Editing a nanobody against the protease Prp

The surface this nanobody covers is a helical face with neighbouring strands and loops, where aromatic and aliphatic side chains lie among charged ones. It belongs to the ribosomal processing cysteine protease Prp from Petrotogaceae.

Target sequence: MIKVSFNLKKREIEIKGHANFDEYGKDIVCSAVSVLTQFIAEIVKSEKVGKYIKKDGYLKINWSKDEMIDKLANYLYYALISIEESYPDNLKVEVNSK

Starting nanobody: QVQLVESGGGMVQPGGSLRLSCAASGFRIYHFGMSWVRRAPGKGPEWVSTIEVGDGDTYYADSVKGRFTISRDNAKNTLYLQMNSLKPEDTALYYCARESSIRIGPREYDYWGQGTQVTVSS

A model of the two together, with the target as the first chain:
């Protein structure tokens, strides 16, 4: 199962784990989540408004106050909940407002 | 397609209770912040209560705090407003509204129901 946690008060997105699909690298959910989240991570880095930490099965994105990135994070949330609705056993999306 | 349908309004004496329902379709209610907003005769919209996305922290306008309780039933995909100790000033058209964003900032809504009338006789 992949867990994606949004904390927009801290401007943080954290991605952990892997989907319970075929382990031979044909995991559709893992691939979709990875592409969407890495796209945001690269924008944050390229715009010089934050950083990301990437390890095996882990991605964490942090950024400073920026209207564009705040909007992109909101759009990422909606894309991910659309995937979660189709694959609820493989993806869990959470929002932490503290 | 997103649809919100309120019900449970009616006439009640001061001090009485009503429970409003908002049946949602086209989305999972727990994926969004949800609010109740009311419009009294001759007045603009007034925010009443919000239940947030996720674990569902709840917030209330000062005028209703302690008397109203917002809740949801994820299995039925339905939002509720339990209204106790009703006052004549609670007379209004009550709307269910879906928040358009999880961003910090002013509340914005992208879908509304038709409203349900609550009348507290005075």
């Amino acid at each position: 199962m992949i867990k994606v946690s949004f904390n927009l008060k801290k401007r943080e997105i954290e991605i952990k784990g892997h989907a319970n699909f075929d382990e031979y690298g044909k995991d559709i959910v893992c691939s979709a989540v990875s592409v969407l989240t890495q796209f945001i991570a690269e924008i944050v880095k390229s715009e010089k408004v934050g950083k990301y930490i990437k390890k095996d099965g882990y991605l964490k994105i942090n950024w400073s106050k920026d209207e564009m990135i705040d909007k992109l994070a909101n759009y990422l949330y909606y894309a991910l909940i659309s995937i979660e609705e189709s694959y609820p056993d493989n993806l869990k999306v959470e929002v932490n407002s503290k | 397609q997103v649809q919100l349908v309120e019900s449970g309004g009616g006439m009640v004496q001061p001090g009485g209770s009503l429970r409003l329902s908002c049946a949602a379709s086209g989305f999972r209610i727990y994926h969004f912040g949800m609010s109740w907003v009311r419009r009294a005769p001759g007045k603009g919209p007034e925010w009443v209560s919000t239940i947030e996305v996720g674990d569902g922290d709840t917030y209330y306008a000062d005028s209703v705090k302690g008397r109203f309780t917002i809740s949801r039933d994820n299995a039925k995909n339905t939002l509720y407003l339990q209204m106790n100790s009703l006052k004549p000033e609670d007379t209004a058209l009550y709307y269910c509204a879906r928040e358009s964003s999880i961003r910090i900032g002013p509340r914005e809504y992208d879908y509304w129901g038709q409203g349900t009338q609550v009348t507290v006789s005075s």

Every structure here, and every verdict on whether an edit strengthens, weakens or maintains binding, is computed rather than measured. Numbering is sequential along each chain and follows no antibody scheme. Each trial edits the running best, initially the starting nanobody, and is compared with it. Only improvements are carried forward.

What happens with S101K in CDR3, where serine makes a backbone hydrogen bond to target Y78? Predicted affinity decreases. The variant cannot be placed reliably, perhaps because a long, charged side chain fits poorly against this helix.

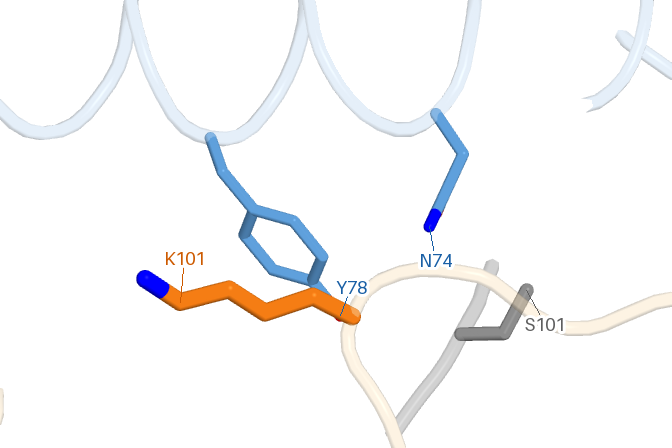
S101K overlaid on the earlier pose near target N74 and Y78, with the old side chain gray, the new one orange and target residues blue. Only one of the repeated predictions is pictured each time, with dashes for its possible hydrogen bonds; only those that persist from model to model count as bonds in the text.

In CDR1, F32 rests against target Y78 and I81. What does F32M do? The edit is predicted to be neutral. Methionine keeps Y78 and gives up I81, suggesting that the second contact is dispensable.

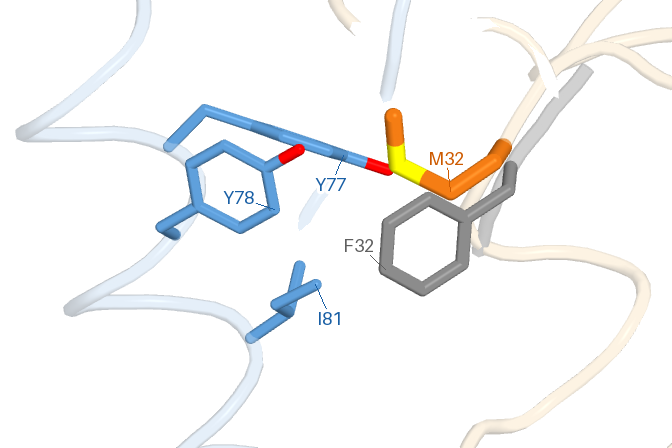
F32M beside target Y77, Y78 and I81.

How does I104L fare in CDR3, where isoleucine touches target K9? Predicted affinity is about the same. Leucine lies against target L8 instead, apparently an even exchange along one loop.

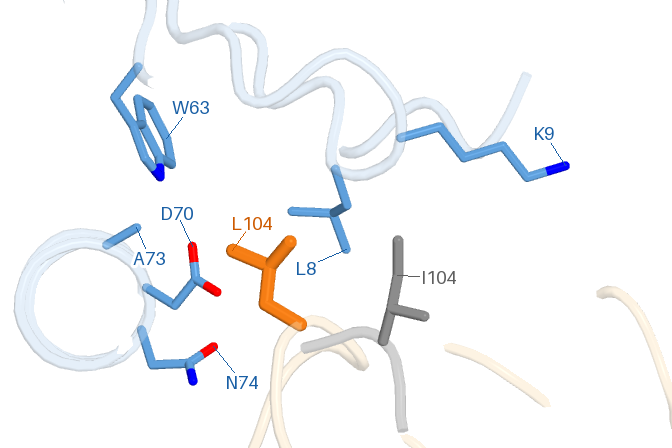
I104L with target L8, K9 and nearby residues.

D57 in CDR2 only grazes target S97. What follows from D57F? This is a poorer predicted binder, with no dependable pose. The faint original contact does not explain the loss.

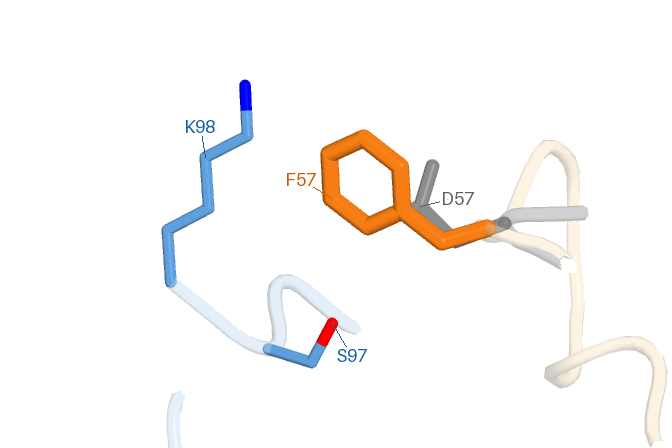
D57F overlaid on the earlier pose near target S97 and K98.

What about F32L, which replaces the ring against target Y78 and I81 with a branched side chain? It is predicted to be tolerated. Like methionine, leucine retains only Y78, so a sizeable hydrophobic group seems sufficient, aromatic or otherwise.

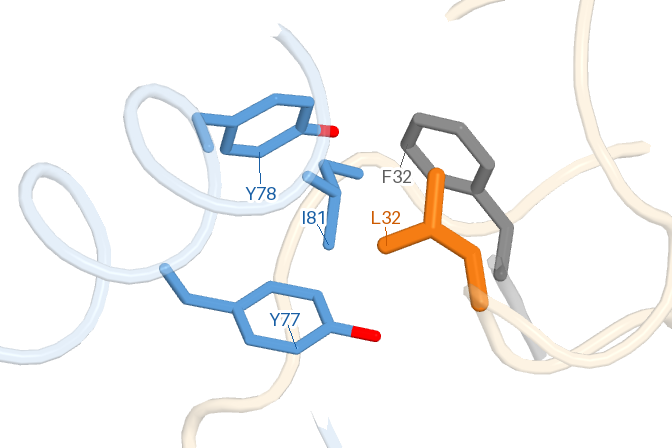
F32L beside target Y77, Y78 and I81.

H31 in CDR1 makes a backbone hydrogen bond to target Y77, touches I81 and E85, and hydrogen bonds to E84 and E85. I102 in CDR3 lies against target L8 and Y77, with a backbone hydrogen bond to N74. What comes of H31Y/I102N? Predicted affinity decreases sharply, and no reliable pose emerges. A polar asparagine among hydrophobic neighbours could be costly, but this trial cannot separate the two edits.

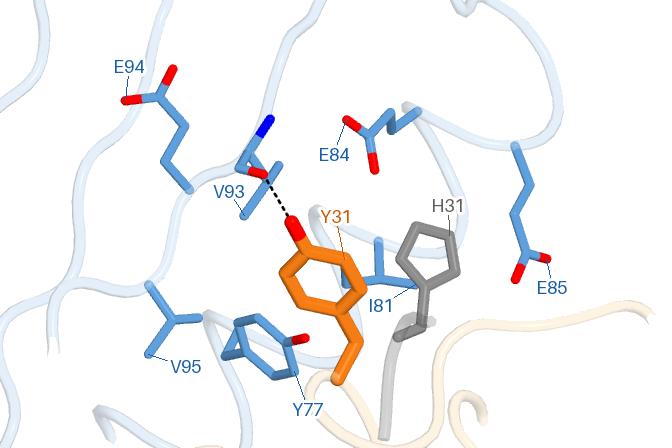
H31Y with target residues including Y77, I81, E84 and E85.

E52 in CDR2 hydrogen bonds to target S97, while binder I104 touches target K9. Where does E52I/I104M lead? The pair is predicted to be neutral. I52 merely brushes S97, M104 meets target L8, and binder R103 loses target K71. Neither original contact appears essential.

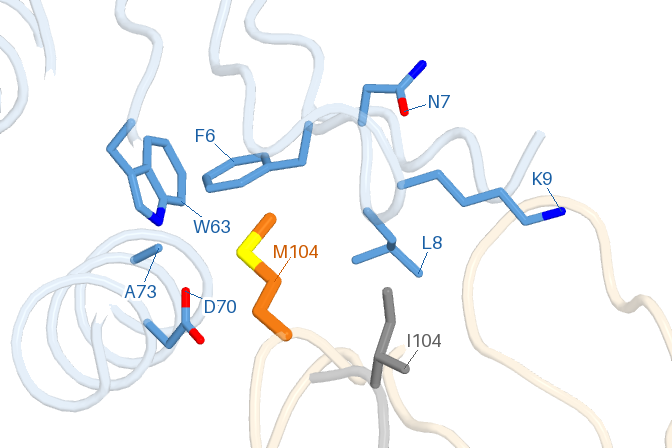
I104M with target L8, K9 and surrounding residues.

V53 in CDR2 sits against V95 on a target strand. What is the effect of V53L? The edit is predicted to be damaging, and the binding geometry becomes uncertain. Leucine is longer and branches farther from the backbone, which may not suit this spot.

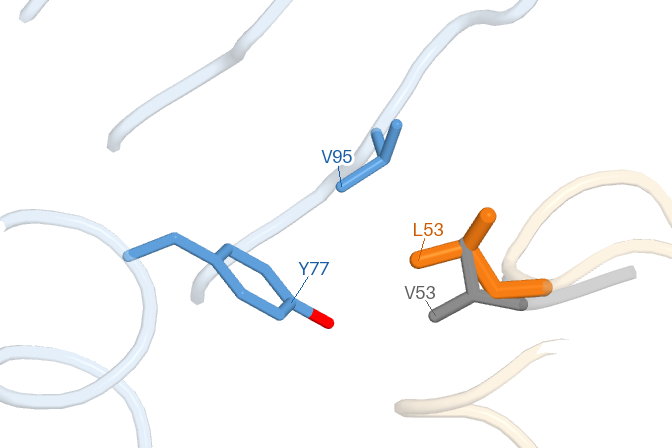
V53L near target Y77 and V95.

And E52N, which shortens and neutralizes the side chain bonded to target S97? Predicted affinity holds level. Asparagine makes no lasting target contact, again suggesting that this hydrogen bond contributes little at this stage.

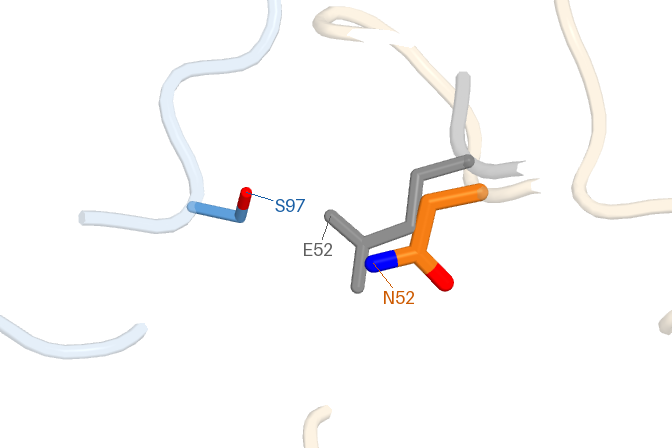
E52N near target S97.

Binder V53 touches target V95, and binder S101 has its backbone bond to target Y78. How does V53L/S101H compare? It is inferior by the score and has no well-defined pose. V53L is already unfavorable alone, so we learn only that histidine does not rescue it.

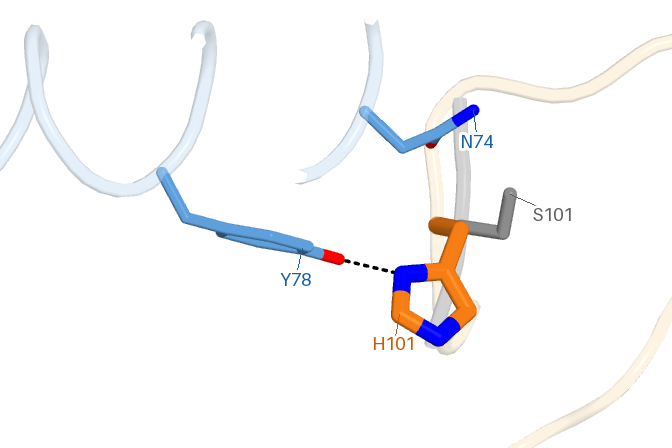
S101H near target N74 and Y78.

What does V53I make of the same contact with target V95? It is predicted to be tolerated. Isoleucine keeps V95, although binder R103 loses target K71. Since isoleucine and leucine are equal in size, the likely distinction is shape: valine and isoleucine both branch at the beta carbon.

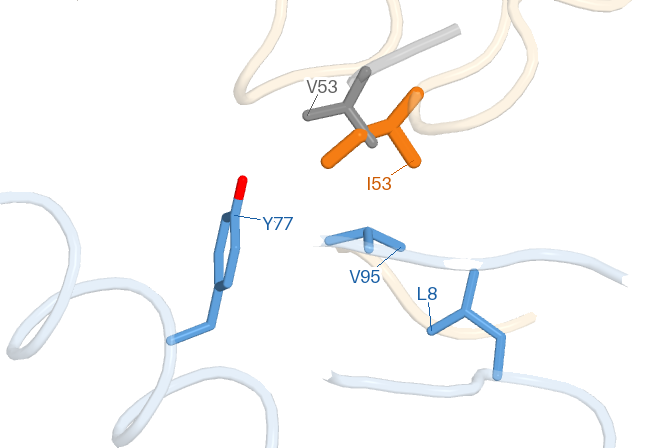
V53I with target L8, Y77 and V95.

What if S101P replaces the serine whose backbone bonds to target Y78? Predicted affinity increases, and this becomes the running best. The pose shifts, with proline nestling against target L8, N74, Y77 and Y78. Binder H31 gains packing against target Y77, binder I104 reaches target D70, and binder D110 hydrogen bonds to target Y78. In exchange, binder S100, I102 and R103 lose their respective contacts with target Y78, Y77 and D70. A compact ring probably fills this site and restrains the loop in a way lysine cannot.

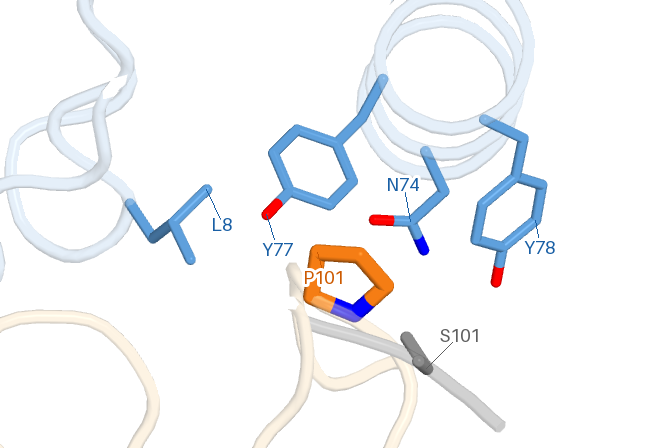
S101P with target L8, N74, Y77 and Y78.

Binder I102 now touches target L8, W63 and D70, keeping its backbone bond to N74. What does I102L bring? Predicted affinity is essentially unchanged. Leucine meets target F6, L8, N74 and Y77, while binder P101 loses N74, so gains and losses may cancel.

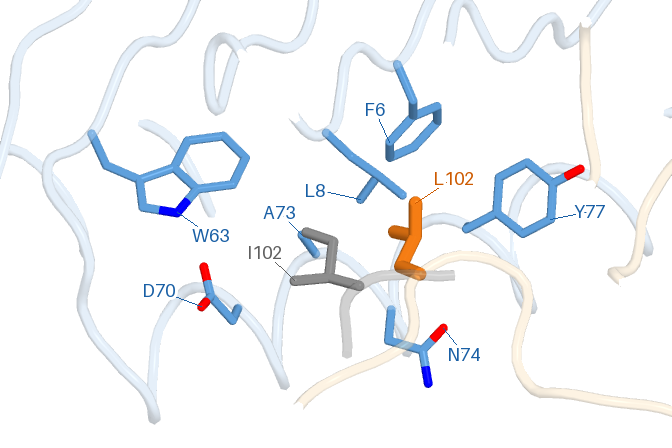
I102L among target F6, L8, W63, D70, A73, N74 and Y77.

How does I102F fare, putting a ring where isoleucine meets target L8, W63 and D70? It is predicted to be deleterious, and the nanobody finds no convincing placement. With the loop as it stands, the site may accommodate leucine but not a larger, rigid group.

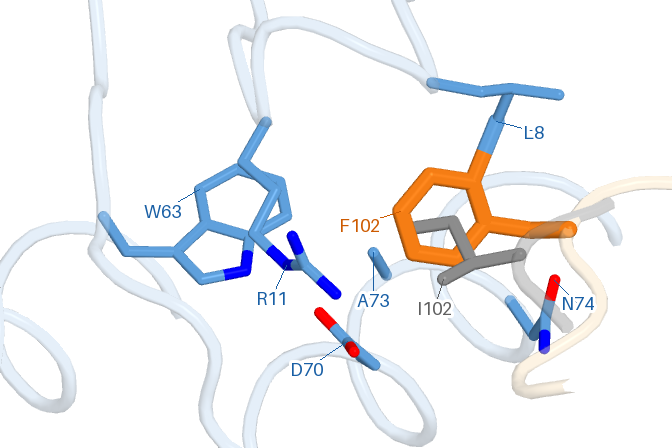
I102F among target L8, R11, W63, D70, A73 and N74.

In CDR3, S100 lightly touches target N74 and Y78, while I104 lies against target E67, D70 and K71. What results from S100P/I104S? The pair is predicted to be advantageous and joins S101P in the running best. P100 still only skims the same residues, S104 makes a backbone hydrogen bond to target K65, and binder I102 loses target L8. A second proline may stiffen the loop, and serine may suit the charged surroundings, but neither edit is tested alone.

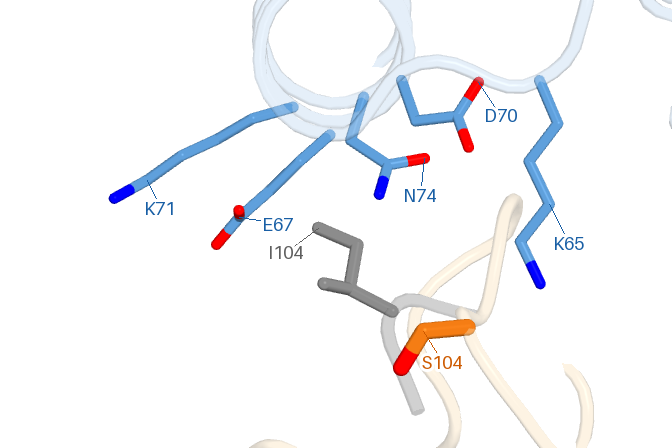
I104S with target K65, E67, D70, K71 and N74.

In this loop, binder I102 contacts target W63 and D70 and bonds through its backbone to N74. What does I102F do here? Predicted affinity increases greatly, and the edit enters the running best. Phenylalanine keeps the backbone bond and settles among target F6, L8, R11, W63, D70, A73 and N74. Target K98 gains a salt bridge with binder E52 and a hydrogen bond with binder Y59, while binder R103 makes a backbone hydrogen bond to target R11. Only S100P/I104S separates this from the earlier I102F variant, so that pair probably lets the loop present the ring in an orientation that fits.

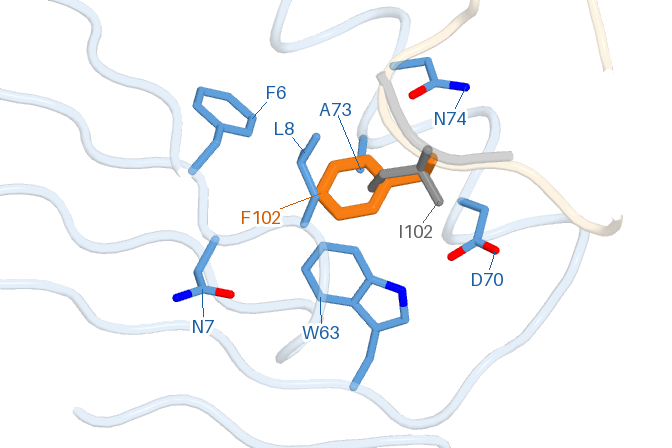
I102F among target F6, N7, L8, W63, D70, A73 and N74.

Binder H31 now lies against target Y77 and I81, with a backbone bond to Y77 and a hydrogen bond to E84. D55 in CDR2 scarcely reaches target K98. What about H31Y/D55P? The pair is predicted to be neutral and is not kept. Tyrosine reproduces the histidine's contacts, and P55 has no steady partner. Binder R28 gains a hydrogen bond to the backbone of target I81, a salt bridge with E84 and packing against E85. Meanwhile, binder F32 loses target Y77, and binder V53 loses a backbone bond to target S97. This casts suspicion on I102N in the earlier H31Y/I102N loss, though the backgrounds differ.

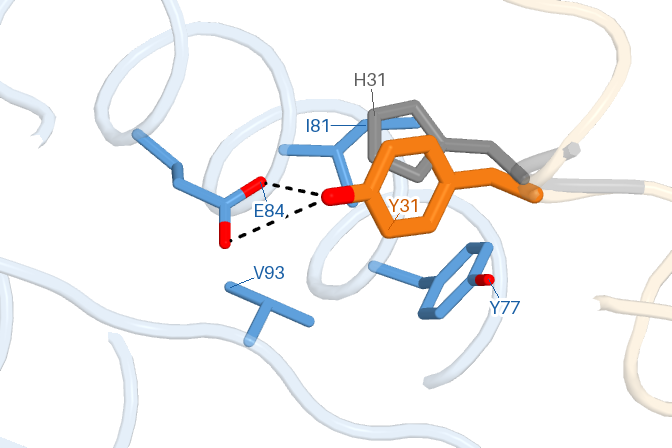
H31Y with target Y77, I81, E84 and V93.

The overall best carries S100P/S101P/I102F/I104S. It is a far better predicted binder than the start, and its interface is modelled with confidence.

Final sequence: QVQLVESGGGMVQPGGSLRLSCAASGFRIYHFGMSWVRRAPGKGPEWVSTIEVGDGDTYYADSVKGRFTISRDNAKNTLYLQMNSLKPEDTALYYCAREPPFRSGPREYDYWGQGTQVTVSS

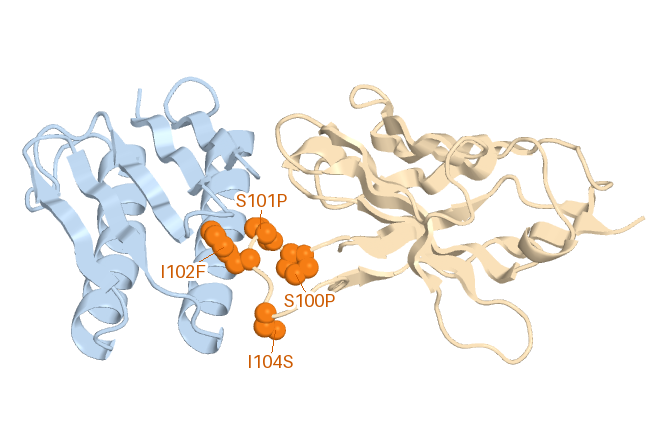
The whole final complex, with the target pale blue, the binder pale orange and side chains that differ from the start as orange spheres.

What, then, does this target want? The predictions favor an interface centred on CDR3, with proline at 101 against target L8, N74, Y77 and Y78, and phenylalanine at 102 between the helix and the strands bearing target F6, R11 and W63. That ring is favored only once proline at 100 and serine at 104 have arrived together, so an edit rejected in one loop can deserve another trial when its neighbours change.

Around this centre, the models accept histidine at binder position 31 near target Y77 and E84, or tyrosine in the final background alongside D55P. They also accept a sizeable hydrophobic residue at 32 against target Y78 and a beta-branched one at 53 against target V95. Polar contacts complete the modelled interface: binder E52, D57 and Y59 engage target K98, binder R28 pairs with target E85, and binder D110 bonds to target Y78. The predictions advise against lysine at 101, leucine at 53, phenylalanine at 57, the H31Y/I102N combination, and phenylalanine at 102 without the accompanying loop edits.